Mutating a minibinder against a bacterial SRPBCC family protein

A tryptophan near the C terminus of the target, a bacterial SRPBCC family protein, sits in a loop at one end of a hydrophobic, largely helical site dotted with lysines. The starting binder had 81 residues, forming four helices and a short tail. All structures and binding effects here were calculated and would need testing at the bench.

Target: MDVSLEYYTKSHCISVKKKINGSREDVWELISKPSNLELFHPFCKSNKTIKWPGVGSIDELIYLNNFKLVREFFKWKKNEGYQLLIGRKGGRKSLVVWEIIKESKDIFLSITVYPHIFRDKPKIISFLPYLFIVKPNMKRYLENVINGLNWHLMHSKPVPKNLFGKHKWFSNLN

Starting binder: SQAEKAKEMQEVLARIAKKDKDFERSAKRIAKEFGSEDETEDLVEVLEEADEVADSPELEDVLEETVELAEDFLKGPEKLF

Mutated positions always belong to the binder. Each mutant was made from, and compared with, the best design so far, called the reference.

1. Ile30Thr changed a helix 2 residue that lay against target Phe132. Predicted affinity was lower. Thr30 touched target Leu131 and Phe132, but binder Met9 and Phe34 lost contact with that ring. A polar side chain probably suited this greasy spot less well.

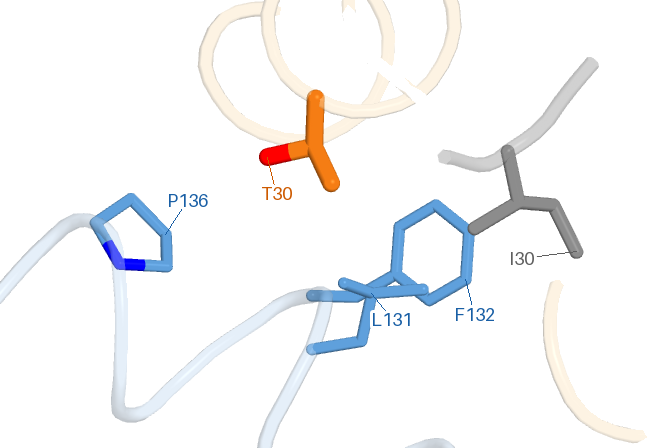
Ile30Thr near target Leu131, Phe132 and Pro136, with the old side chain gray, the new one orange and the target blue. Each close-up shows one of several predicted models, with close polar atoms joined by dashes; the text goes by what most predictions agree on, which may be fewer bonds.

2. Lys5Gln replaced a helix 1 lysine that grazed target Phe132 and Pro136. It was predicted to be helpful and became the reference. Gln5 only brushed Phe132, but binder Gln2 gained a hydrogen bond to that residue's backbone and contact with target Ile133. Shedding a positive charge near a lysine-rich surface may have let the helix settle.

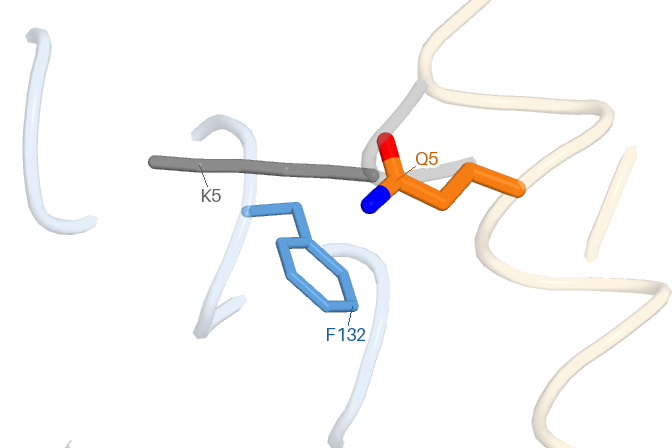
Lys5Gln beside target Phe132.

3. Ala6Phe + Gly76Trp + Lys79Phe + Phe81Gln altered helix 1 and the tail. Ala6 had touched target Leu128, Gly76 had grazed Trp169, and Lys79 had rested on Ile117. Phe81 had nestled among target Phe67, Leu69, Ile86 and Met138, its backbone bonded to His116. The mutant was far inferior by the score. Trp76 reached target Phe67 and Trp169 and Phe79 kept Ile117, but Phe6 only skimmed Ile133, and Gln81 only Arg88. Vacating the hydrophobic pocket was a likely cost, though it was not isolated.

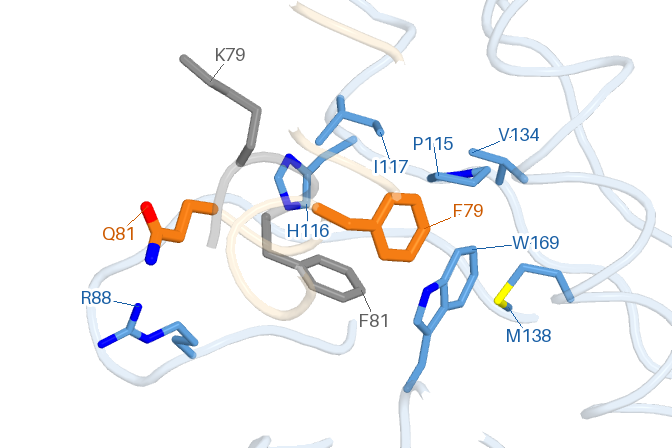
Phe81Gln and Lys79Phe near target Arg88, His116, Ile117 and Met138.

4. Phe73Leu changed a helix 4 ring that met target Ile117, Phe118, Pro129 and Val134. Predicted affinity fell sharply. Leu73 kept the backbone hydrogen bond to target Trp169 but packed only against Val134. Leucine was apparently too small to span this hollow.

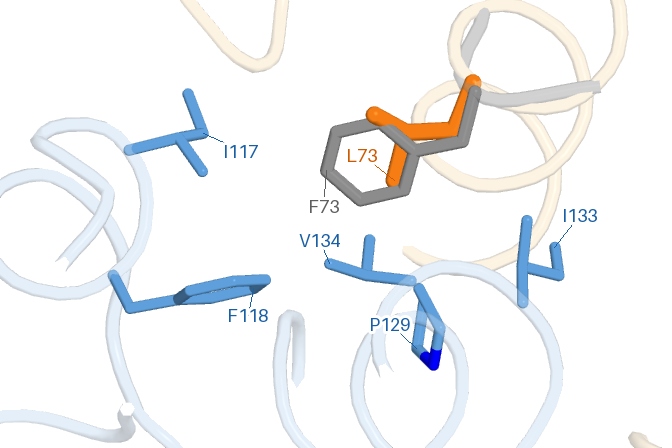
Phe73Leu among target Ile117, Phe118, Pro129 and Val134.

5. In Phe23Pro + Asp38Glu + Val53Ile, only loop residue Asp38 had a steady partner, a salt bridge to target Lys135. The set was predicted to be harmless, with no real gain, and the reference stood. Glu38 kept the bridge, suggesting that either acid could reach. Pro23 made no lasting contact, and Ile53 grazed target Ile124.

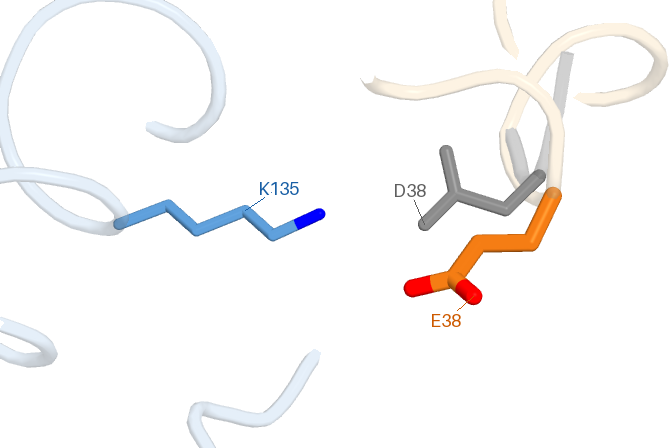
Asp38Glu beside target Lys135.

6. Ser36Thr + Glu39Arg + Val46Ser + Phe73Pro involved Ser36, which brushed target Leu131, and Glu39, which lay on Phe127 and bonded to Tyr130 and Lys135. Val46 had covered target Lys123 and Phe127, and Phe73 had filled its hollow. The combination was predicted to be very harmful, and the binder could not be placed reliably. Charge reversal, lost hydrophobic surface and a helix-breaking proline were all plausible causes.

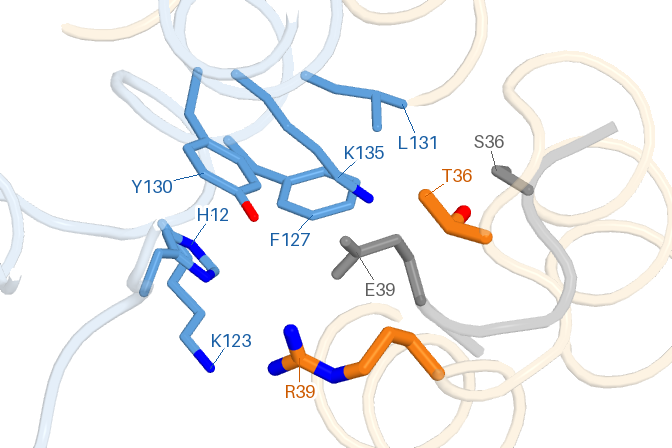
Glu39Arg and Ser36Thr overlaid on the reference pose, near target Phe127, Tyr130, Leu131 and Lys135.

7. Gln2Arg + Glu65Tyr + Ala70Gly replaced Gln2, at target Phe132 and Ile133, and two helix 4 residues lying on target Ile125 and Pro129, respectively. Predicted affinity was much lower, and no dependable pose emerged. Glycine may have loosened the helix while the other changes made the binder more positive.

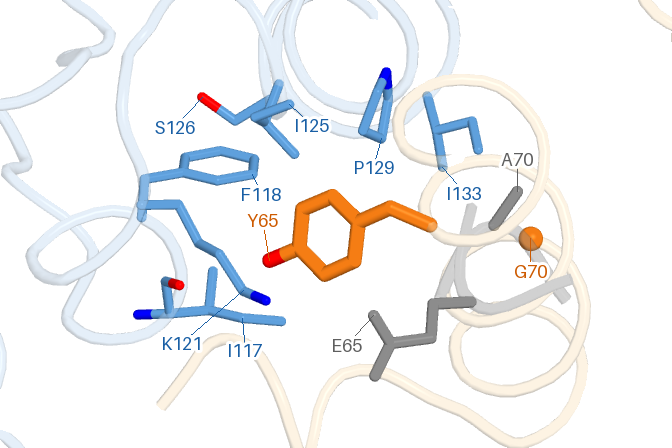
Glu65Tyr and Ala70Gly near target Lys121, Ile125 and Pro129.

8. Gln2Tyr + Met9Glu + Pro77Lys changed Gln2 again, along with Met9 on target Leu128 and Pro77 against target Phe67, Trp169 and Phe170. By the score this mutant was greatly inferior, and its placement was uncertain. Two nonpolar contact residues had become charged, which would be expected to make them costly to bury.

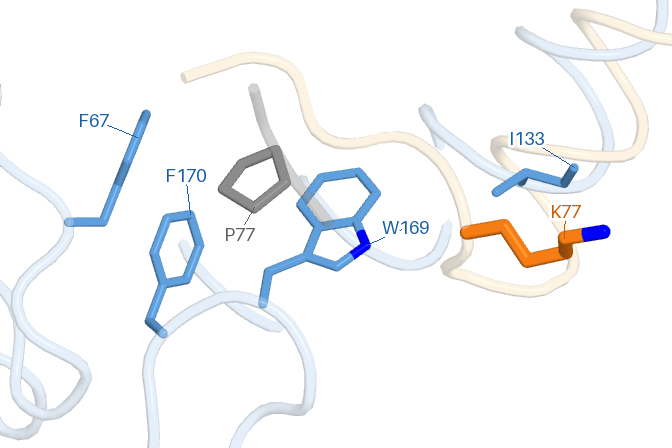
Pro77Lys overlaid on the reference pose, near target Phe67, Trp169 and Phe170.

9. Glu45Arg + Glu49Arg + Glu65Ala + Phe73Leu combined the earlier leucine substitution with changes to three acids. On helix 3, Glu45 had paired with target Lys123, and Glu49 had bonded to the backbone of Lys123 and Ile124. Glu65 had lain on target Ile125. Predicted affinity dropped steeply. Arg45 lost its partner, Arg49 kept only packing with Ile124, and Ala65 still touched Ile125. Leu73 again underfilled the hollow and could alone have explained a large loss.

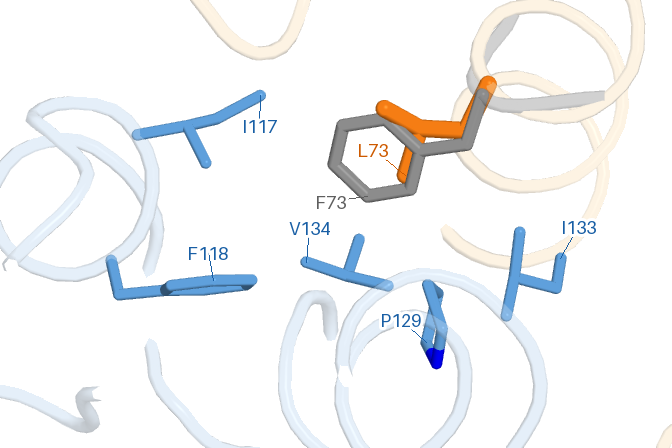
Phe73Leu with target Ile117, Phe118, Pro129 and Val134.

10. Glu39Lys + Glu45Lys + Val46Phe + Glu65Met altered the acids paired with target Lys135 and Lys123, the valine over Lys123 and Phe127, and the acid on Ile125. The result was far inferior by the score. Phe46 met target Ile124, Phe127 and Leu128, and Met65 stayed on Ile125. Both salt bridges vanished, however, as did the hydrogen bond to target Tyr130. Setting lysines opposite lysines probably contributed.

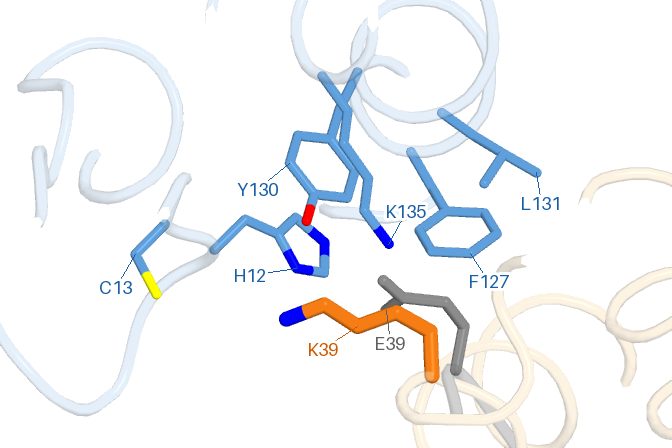
Glu39Lys near target Phe127, Tyr130 and Lys135.

11. Glu8Ala trimmed a helix 1 residue with no persistent target contact. It was predicted to be harmful. Ala8 gained contact with target Phe132, so the local packing did not explain the loss. Removing negative charge near a basic surface was one possibility.

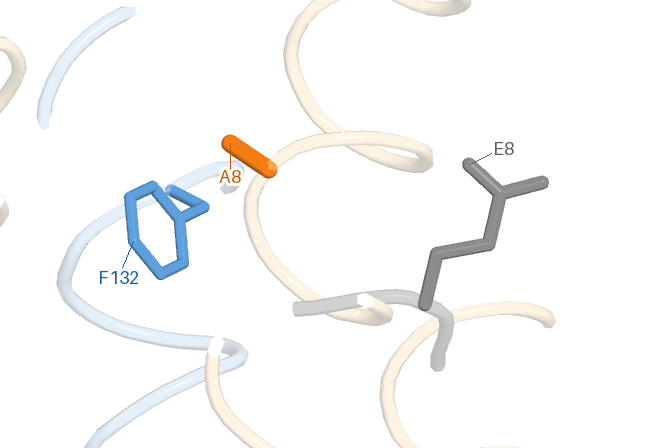
Glu8Ala beside target Phe132.

12. Phe34Trp + Leu69Lys + Phe73Leu + Leu80Asp changed four hydrophobic contacts. Besides Phe73 in its hollow, Phe34 had touched target Phe132, Leu69 had covered Ser126 and Pro129, and Leu80 had sat among Pro115, Phe118, Val134, Met138 and Trp169. Predicted affinity was far lower, with no trustworthy pose. Two charges in nonpolar surroundings probably compounded the effect of Leu73.

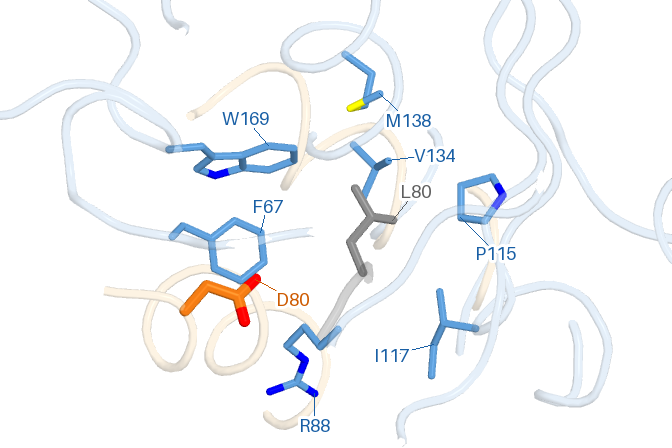
Leu80Asp overlaid on the reference pose, near target Pro115, Val134, Met138 and Trp169.

13. Glu65Leu changed only the helix 4 acid resting on target Ile125. It was predicted to be strongly harmful. Leu65 still touched Ile125, so the contacts offered little explanation. Since the tyrosine, alanine and methionine mutants had also fared badly, albeit with other changes, the charge may have mattered, perhaps through nearby target Lys121.

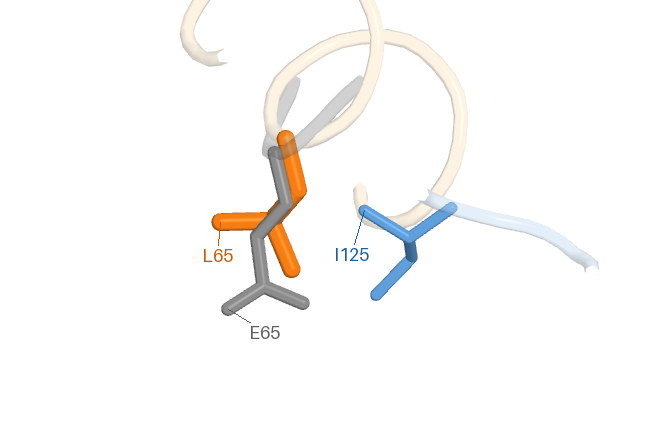
Glu65Leu beside target Ile125.

14. In Glu8Ala + Ser36Val + Glu48Lys + Glu64Asp, only loop residue Ser36 had touched the target, lightly, at Leu131. The mutant was superior by the score, and all four mutations entered the reference. Val36 packed properly against Leu131, while the other three made no steady contact. That hydrophobic gain was a plausible reason, but was never tested singly. Ala8 had been unfavorable alone and may simply have been carried along.

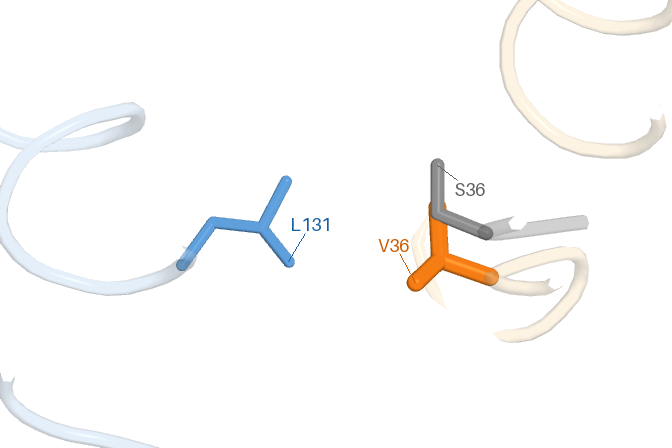
Ser36Val beside target Leu131.

15. Gln5Asn + Asp42Gln + Glu78Asp + Leu80Ile shortened Gln5, which grazed target Phe132, and changed Asp42, which bonded to target His12 and Lys123. In the tail, Glu78 had met target Phe67 and Arg88, and Leu80 had occupied its pocket. Predicted affinity was much lower. Asn5 still grazed Phe132, but Gln42 lost both polar bonds. Asp78 formed a salt bridge with Arg88 while leaving Phe67. Ile80 gained a backbone bond to target Ser94 but lost Phe118 and Met138. The lost charge pair and poorer pocket fit may have outweighed the new bonds.

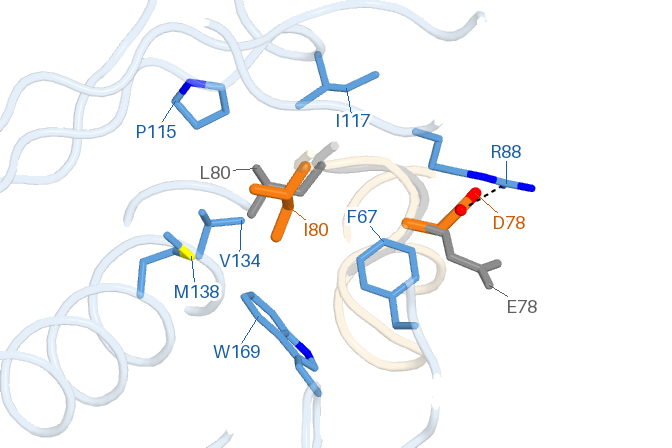
Leu80Ile and Glu78Asp near target Phe67, Arg88, Val134 and Met138.

16. Phe23Pro, this time alone, changed a helix 2 residue lacking any steady target contact. It was predicted to be harmless but brought no clear gain, and was not kept. Pro23 also stayed clear of the target, which probably explained the tolerance. Elsewhere, binder Gln2 shifted to target Lys168, and Gln5 engaged target Ile133 and Asn137.

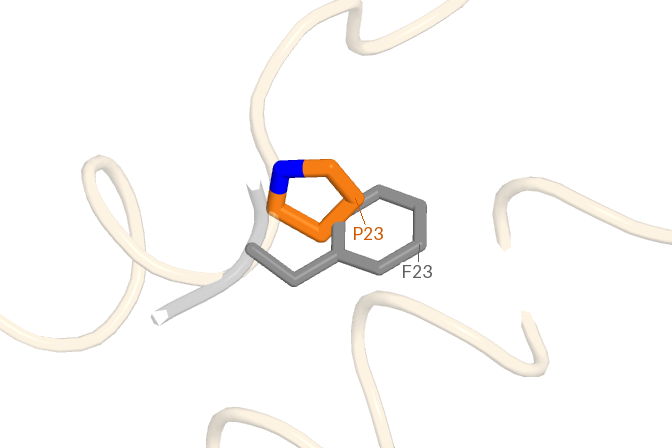
Phe23Pro, with no target residue close enough to draw.

17. Phe23Pro + Ser26Lys + Val53Ile changed three residues on helices 2 and 3, none in lasting contact with the target. Predicted affinity was higher, and this became the reference. Only Ile53 reached the target, just brushing Ile124. The shifts in helix 1 had also occurred with Phe23Pro alone, so the contacts did not account for the gain. Lys26 might have stabilized its helix, but it was not isolated.

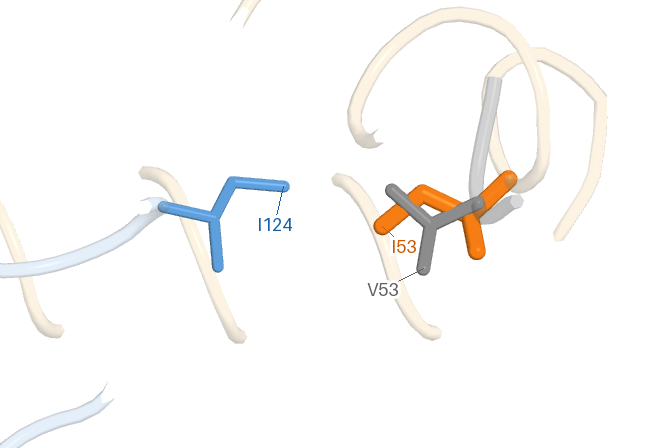
Val53Ile beside target Ile124.

Mutant 17 was the best overall, far superior to the start by the score and with a confidently modelled interface. It carried Lys5Gln + Glu8Ala + Phe23Pro + Ser26Lys + Ser36Val + Glu48Lys + Val53Ile + Glu64Asp.

Final binder: SQAEQAKAMQEVLARIAKKDKDPERKAKRIAKEFGVEDETEDLVEVLKEADEIADSPELEDVLDETVELAEDFLKGPEKLF

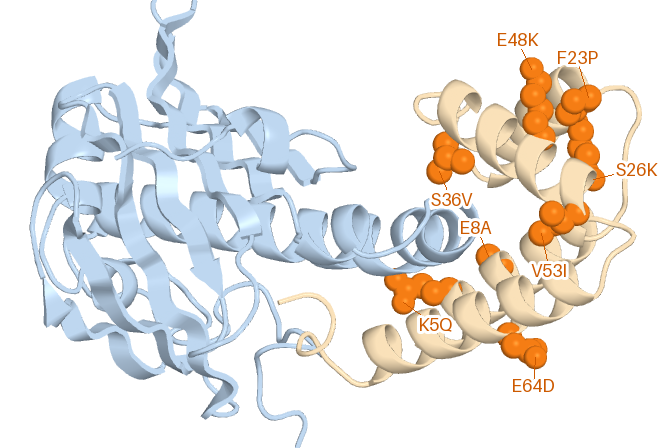
The final complex, with the target pale blue, the binder pale orange and side chains that differ from the start as orange spheres.

The predictions favored a hydrophobic center edged with acids. The clearest preference was for phenylalanine at binder position 73, spanning target Ile117, Phe118, Pro129 and Val134. Binder Pro77, Leu80 and Phe81 filled the nonpolar surface around target Phe67, Met138 and Trp169, although they were changed only in combinations. Along the target's helical stretch from Ile124 to Phe132, the favored designs had nonpolar side chains at binder positions 9, 30, 34, 36, 46 and 69, and neutral glutamine did better than lysine at position 5.

At the edge, the predictions favored binder acids at 38 and 39 for target Lys135, and at 42 and 45 for target Lys123. They also favored Glu65, which paired with target Lys121 in the final model. The changes to avoid were shrinking Phe73, putting polar or charged groups into the hydrophobic contacts, and neutralizing or reversing those acids, even where the replacement seemed to pack as well.